User: The target is an HMA domain-containing protein from Haematospirillum.

Target sequence: MAELTIKISGMTCSGCARTVEKAVMGIPGVTSARVDLSRQEVTLEAQETLQLSTVQKAVEQAGFDIRAD

Starting nanobody, numbered sequentially along the chain: QVQLVESGGGLVQAGGSLRLSCTASGYSGHFDSMAWYRQAPGKERELVAAISDGGRTDYADSVKGRFTISRDNTKNTVSLQMDSLKPEDTAVYYCNASRYHREYGILIKFWGQGTQVTVSS

Structure prediction before any mutation:
Amino acid sequence: MAELTIKISGMTCSGCARTVEKAVMGIPGVTSARVDLSRQEVTLEAQETLQLSTVQKAVEQAGFDIRAD
Amino acid sequence: QVQLVESGGGLVQAGGSLRLSCTASGYSGHFDSMAWYRQAPGKERELVAAISDGGRTDYADSVKGRFTISRDNTKNTVSLQMDSLKPEDTAVYYCNASRYHREYGILIKFWGQGTQVTVSS
């Protein structure tokens, strides 16, 4: 299992957090997700076969941008 | 594919020493950081020591001067030399390695299954 942490622009409210959480939990191979609103981050646990582009697309399709650091 | 395998745990008397080793297999790339965490029963997992790809180290206050972390980047191996062991060091020790994928903006962490260290008084 791998743990992925993603910084997300514009995730500033609990409704946004729920939307992101639902989006990433819908990805095959994701087993859990947690959101840290103060850091604008989502952390998920997933099978190691999960493609990073799939995660990126799911977040973007939910209406959010990933903030590169 | 990526597997972190810990070794070197066991039972030891207080004042004794152990050396933990962890090798990441199935990974051809570079880890930005490797680390050891531990978790005692009923407690949260805590950082013990970390080492960057440049060799910068960080230690929990409780282990400074007693534990030494090192890594071999060519073998993706991290080691923890544990000297002057105390009963309070009893825990499951977990290997950790991380990589940041800039093209996706994703930080990935990999965890080992853990190795038990038991220090008897």
């Amino acid at each position: 299992m791998a743990e992925l942490t993603i910084k997300i622009s514009g995730m500033t409210c609990s409704g946004c957090a729920r939307t992101v959480e639902k989006a990433v939990m819908g990805i095959p191979g994701v087993t859990s997700a947690r959101v840290d609103l103060s850091r604008q981050e989502v952390t998920l646990e997933a099978q190691e076969t999960l493609q990073l582009s799939t995660v990126q697309k799911a977040v973007e399709q939910a209406g959010f941008d990933i903030r590169a650091d | 594919q990526v597997q972190l395998v810990e070794s070197g745990g066991g039972l030891v008397q207080a004042g004794g020493s152990l050396r933990l080793s962890c090798t990441a297999s199935g990974y051809s790339g570079h880890f930005d950081s490797m680390a050891w965490y531990r978790q005692a029963p009923g407690k949260e997992r805590e950082l013990v020591a970390a080492i960057s790809d440049g060799g910068r180290t960080d230690y929990a206050d409780s282990v400074k001067g007693r534990f030494t972390i090192s890594r071999d980047n060519t073998k993706n191996t991290v080691s923890l030399q544990m000297d002057s062991l105390k009963p309070e060091d009893t825990a499951v020790y977990y290997c950790n390695a991380s990589r940041y994928h800039r093209e996706y903006g994703i930080l990935i962490k990999f965890w080992g299954q853990g190795t038990q260290v038991t220090v008897s008084s």

All structures and binding outcomes here are predictions, with no affinity measurements behind them. What does Y100→M in the nanobody do?

Reply: Y100→M ranks worse than the starting design, which remains the reference. The binder's Y100, in the CDR3 loop, rests against target D69 and forms a hydrogen bond to its backbone. Methionine has neither the ring nor the hydroxyl, which may explain the drop, but the calculation finds no reliable arrangement of this complex to show the new contacts.

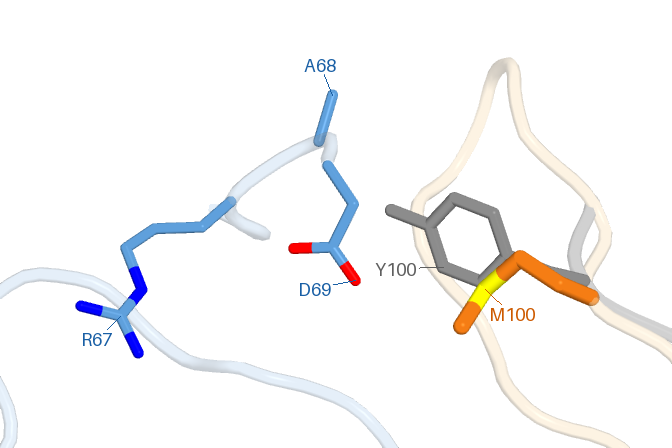
Binder Y100→M near target R67, A68 and D69, with the old side chain in gray, the new one in orange and target residues in blue. Throughout, dashed lines are the polar contacts of just the one model drawn; only those that persist from model to model count as bonds in the text.

User: What about Y100→F?

Reply: Y100→F is also disfavored by the calculation. Phenylalanine keeps the ring and lacks only the hydroxyl, which suggests that tyrosine's hydrogen bond to the backbone of target D69 matters. That is an inference, since this design cannot be placed on the target with confidence either.

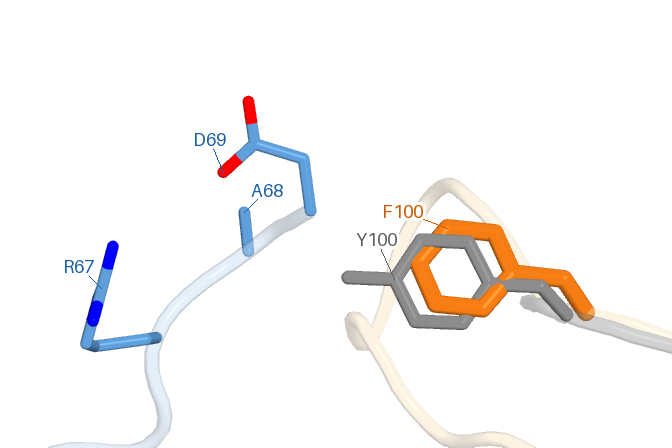
Binder Y100→F beside target R67, A68 and D69.

User: How does I108→F fare?

Reply: I108→F is predicted to destabilize the complex. The binder's I108, further along CDR3, makes a nonpolar contact with L52 in a target helix. Phenylalanine is also nonpolar, but its rigid ring may be too bulky here. The modelled complex is too uncertain to show where the ring would go.

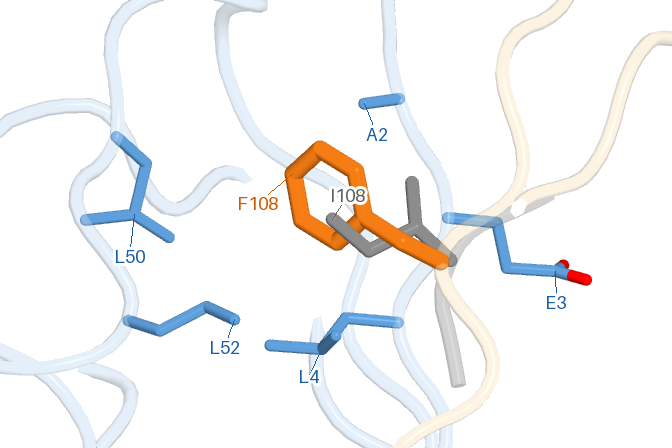
Binder I108→F with target A2, E3, L4, L50 and L52.

User: And F110→I?

Reply: F110→I is predicted to impair binding. In the reference, F110 of CDR3 lies against target A2 and E48. A smaller, branched side chain plausibly covers that surface less well than a flat ring, although there is no dependable structure of this design to confirm it.

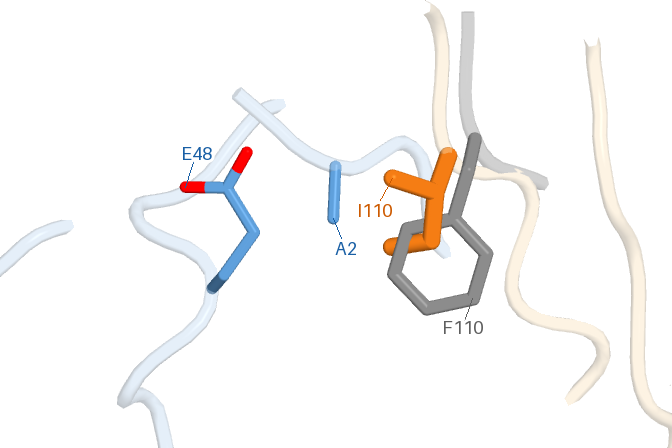
Binder F110→I next to target A2 and E48.

User: What happens with I108→N?

Reply: The calculation disfavors I108→N. It puts a polar amide where isoleucine touches target L52, and a leucine side chain offers an amide no hydrogen-bonding partner. Loss of nonpolar contact is a reasonable guess at the cause, but the new contacts cannot be assigned reliably.

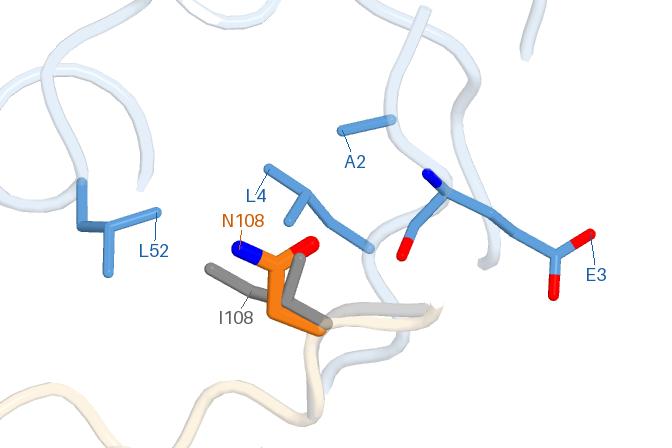
Binder I108→N with target A2, E3, L4 and L52.

User: What does I106→L do?

Reply: I106→L is predicted to be damaging, so the starting design is still the reference. The binder's I106 in CDR3 nestles among target L4 and I6 on a strand and L52 and V55 on a helix. Leucine is the same size but branches one carbon further from the backbone, so this patch seems sensitive to shape. No trustworthy placement emerges for the leucine design.

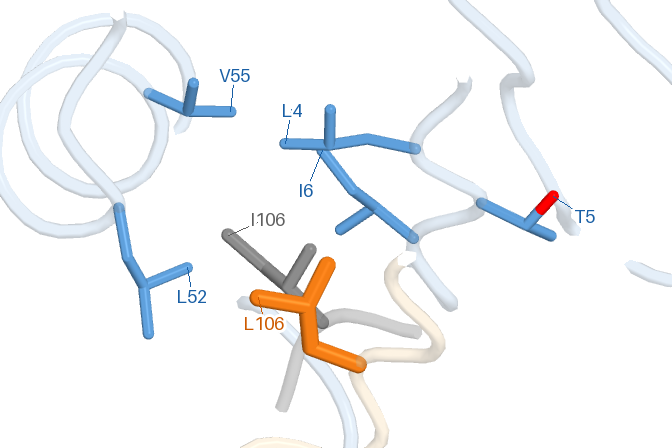
Binder I106→L among target L4, T5, I6, L52 and V55.

User: How about F110→W?

Reply: F110→W is predicted to stabilize the complex, and this design becomes the reference. Phenylalanine simply leans on target A2 and E48, whereas tryptophan keeps the A2 contact and forms a hydrogen bond with E48. Its indole offers both a broader aromatic face and an NH donor, and either could account for the gain.

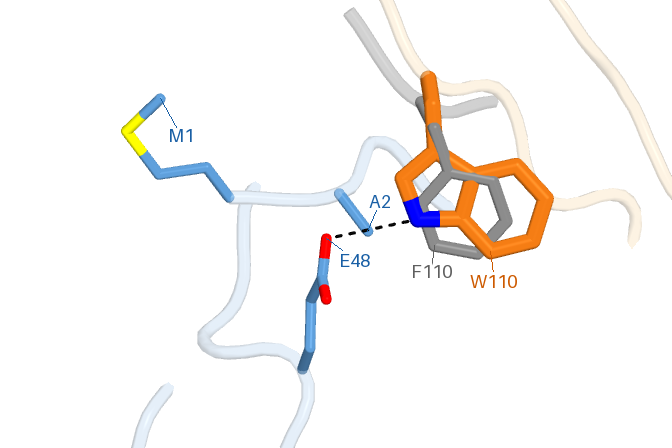
Binder F110→W beside target M1, A2 and E48.

User: With W110 in the binder, what does I108→F do?

Reply: I108→F ranks far worse than the new reference. Here the binder's I108 touches both L4 and L52 of the target, while the phenylalanine design again yields no reliable complex. The same direction in two backgrounds supports the idea that there is little room for a ring between these leucines.

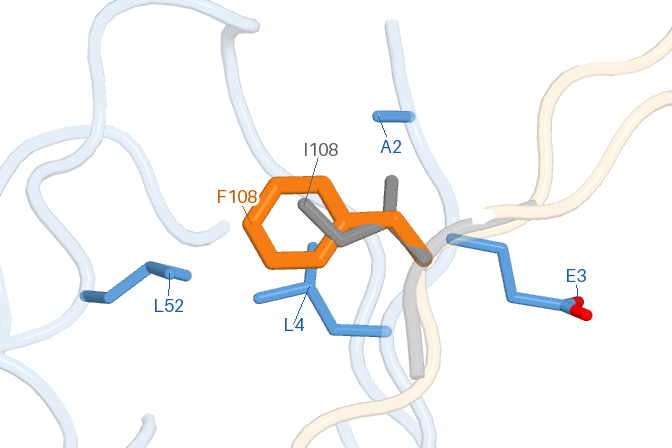
Binder I108→F in the W110 background, with target A2, E3, L4 and L52.

User: And I108→V?

Reply: I108→V is predicted to be advantageous, and it joins W110 in the reference. Valine reaches the same target residues as isoleucine, L4 and L52, so the contacts alone do not explain the gain. It is one carbon smaller, yet still nonpolar and branched next to the backbone. Taken with the phenylalanine and asparagine results, this suggests that a compact hydrophobic side chain fits most easily.

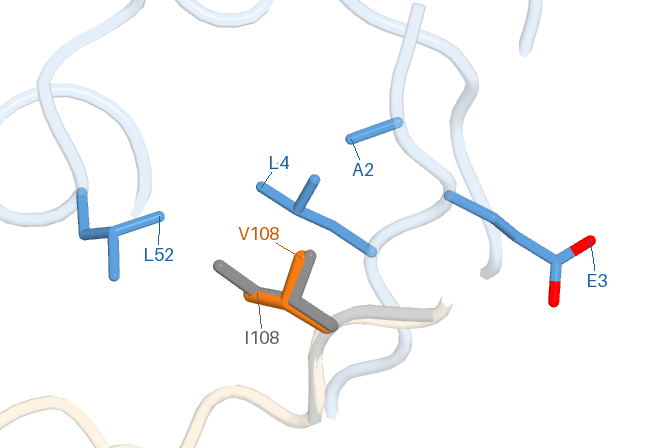
Binder I108→V with target A2, E3, L4 and L52.

User: What is the outcome of K109→Q?

Reply: K109→Q is predicted to improve binding, so the reference now carries V108, Q109 and W110. The binder's K109 in CDR3 pairs with target E3 through a hydrogen bond between their backbones, as neighboring strands do. Glutamine preserves that bond and adds another to E3 through its side chain. Lysine might look like the natural partner for a glutamate, but the neutral amide may be better placed to meet it.

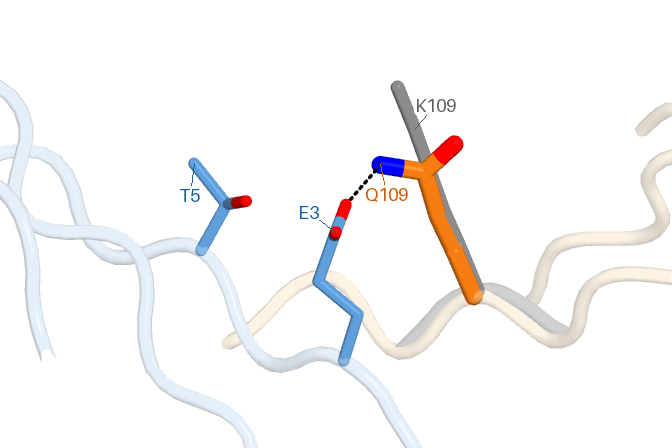
Binder K109→Q alongside target E3 and T5.

User: How does I106→F compare?

Reply: I106→F is strongly disfavored by the calculation. Phenylalanine retains isoleucine's contacts with target L4, I6, L52 and V55 and also reaches Q56 and I66. Elsewhere, binder W110 regains its hydrogen bond to target E48, which is absent from the current reference, but binder V108 loses touch with target L52. The ring may be shifting the loop out of its close fit, so touching more residues need not mean fitting better.

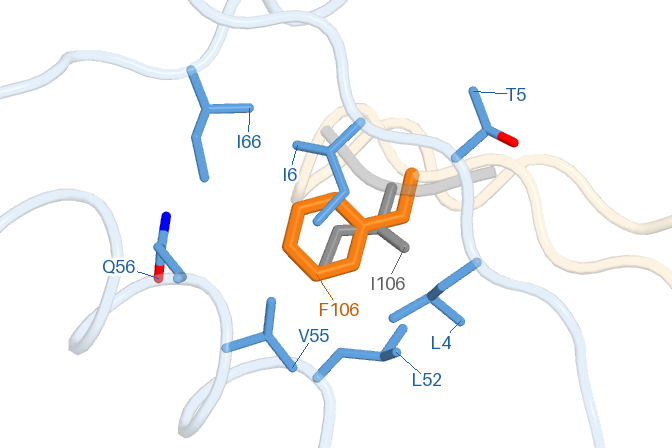
Binder I106→F among target L4, T5, I6, L52, V55, Q56 and I66.

User: What about Y104→F?

Reply: Y104→F is predicted to be tolerated, ranking about the same, and the reference keeps tyrosine. At this CDR3 position, either ring lies along the target helix against L52, S53 and Q56. The ring therefore appears to supply the useful contact, with little contribution from the hydroxyl.

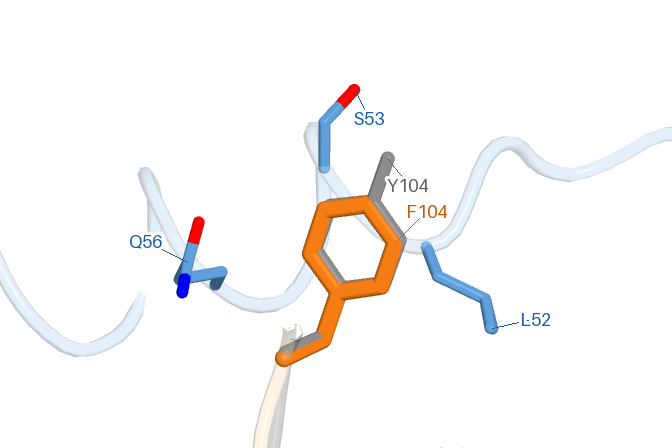
Binder Y104→F against target L52, S53 and Q56.

User: What does Y100→I do?

Reply: Y100→I ranks worse than the reference. Tyrosine's hydrogen bond to the backbone of target D69 disappears, and isoleucine makes no consistent contact with the target. Binder W110 picks up its bond to target E48, apparently without making up the loss. Methionine, phenylalanine and isoleucine all lack the hydroxyl, which strengthens the inference that it matters here.

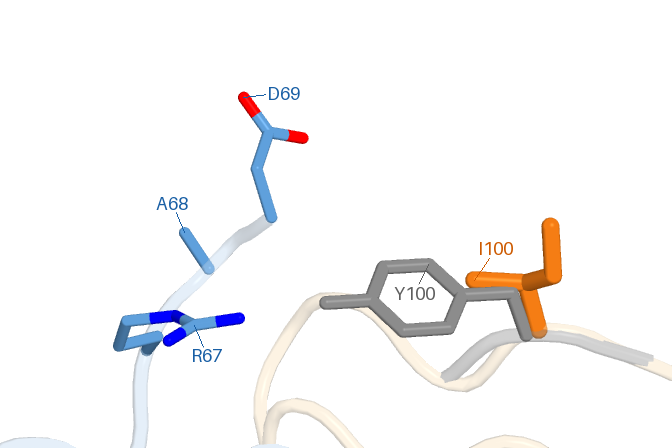
Binder Y100→I near target R67, A68 and D69.

User: How does I106→L fare in the current reference?

Reply: I106→L is predicted to destabilize the complex severely. Leucine keeps isoleucine's contacts with target I6 and L52 but loses L4 and V55. As with phenylalanine, binder V108 parts from target L52 while binder W110 gains the bond to target E48. Isoleucine's particular shape seems both to fill this patch and to keep the nearby loop seated.

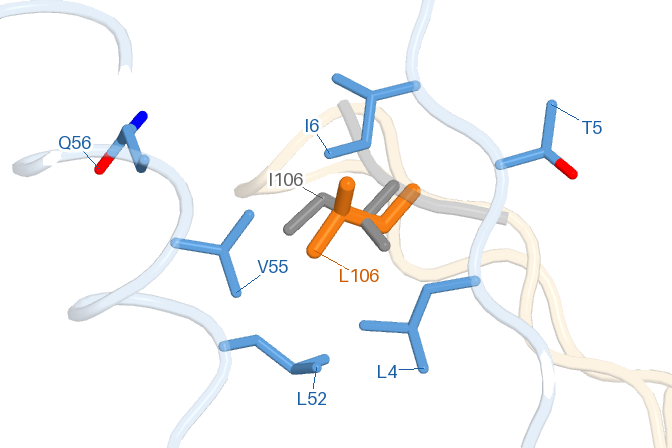
Binder I106→L among target L4, T5, I6, L52, V55 and Q56.

User: And W110→S?

Reply: W110→S is predicted to impair binding. Tryptophan rests on target A2 in the reference, whereas serine gives up that contact and only grazes target E48. Serine can donate a hydrogen bond but offers very little surface. Together with the isoleucine result, this points to a need for a large aromatic side chain.

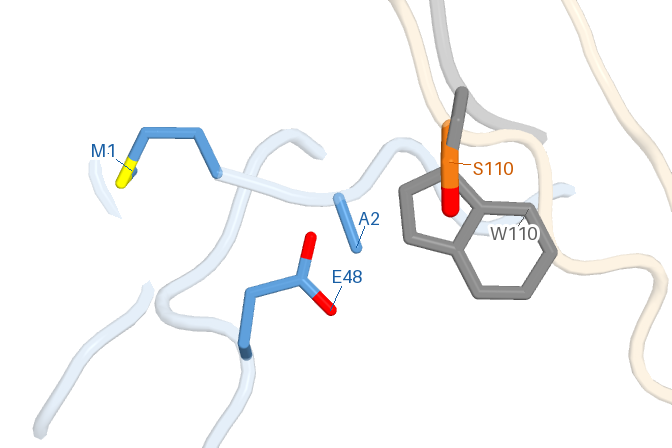
Binder W110→S beside target M1, A2 and E48.

User: What happens with L107→I?

Reply: L107→I ranks worse, and the reference keeps leucine. Both residues make the same main-chain hydrogen bond from CDR3 to the backbone of target T5, so the contacts do not account for the difference. Branching closer to the backbone might subtly strain the pairing, but that is speculation.

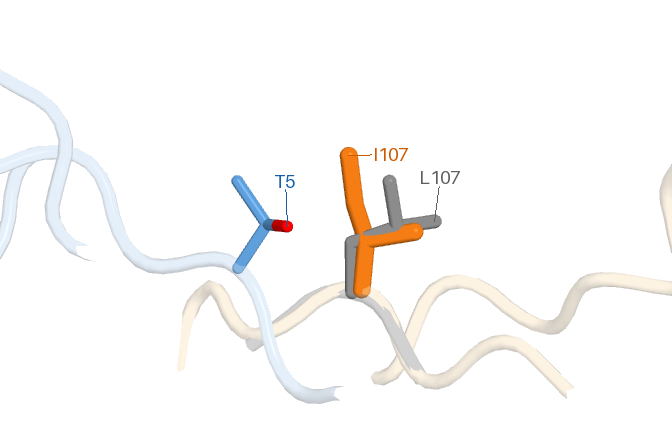
Binder L107→I next to target T5.

User: Which design ranks best overall?

Reply: The design with I108→V + K109→Q + F110→W does. It ranks far better than the start, and its interface is predicted with confidence.

Final sequence: QVQLVESGGGLVQAGGSLRLSCTASGYSGHFDSMAWYRQAPGKERELVAAISDGGRTDYADSVKGRFTISRDNTKNTVSLQMDSLKPEDTAVYYCNASRYHREYGILVQWWGQGTQVTVSS

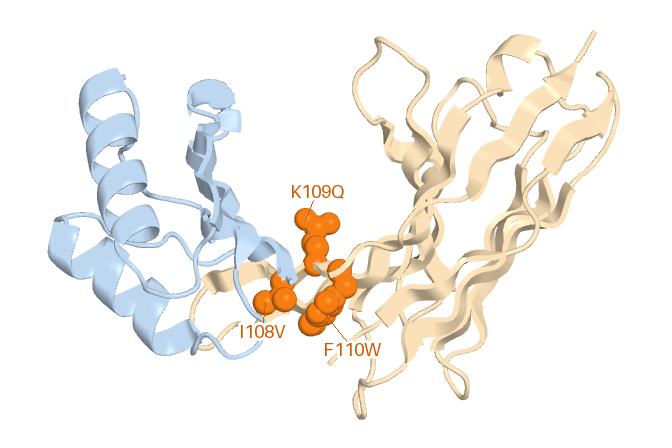
The whole final complex, with the target in pale blue, the binder in pale orange and the side chains of I108→V + K109→Q + F110→W as orange spheres.

User: What does this target want from a binder?

Reply: The predictions favor a CDR3 that pairs with a target strand while covering the nonpolar patch between that strand and the helix. Binder L107 and Q109 bond to the backbones of target T5 and E3, and glutamine adds a side-chain bond to E3. Binder position 106 favors isoleucine, set among target L4, I6, L52 and V55, while position 108 favors a compact valine against target L4 and L52.

Around this core, the calculation prefers aromatic binder residues: tyrosine at 100 for its bond to the backbone of target D69, and tryptophan at 110 over target A2, even though its bond to target E48 is absent from the final model. Tyrosine and phenylalanine serve about equally at 104, along the helix. Binder H101 touches target L52, and framework Q1 and V2 meet target E48, but no substitution tests their importance.

The binder changes that the predictions advise against are removing the hydroxyl at 100, leucine or phenylalanine at 106, isoleucine at 107, a bulky ring or polar amide at 108, and a smaller, nonaromatic side chain at 110.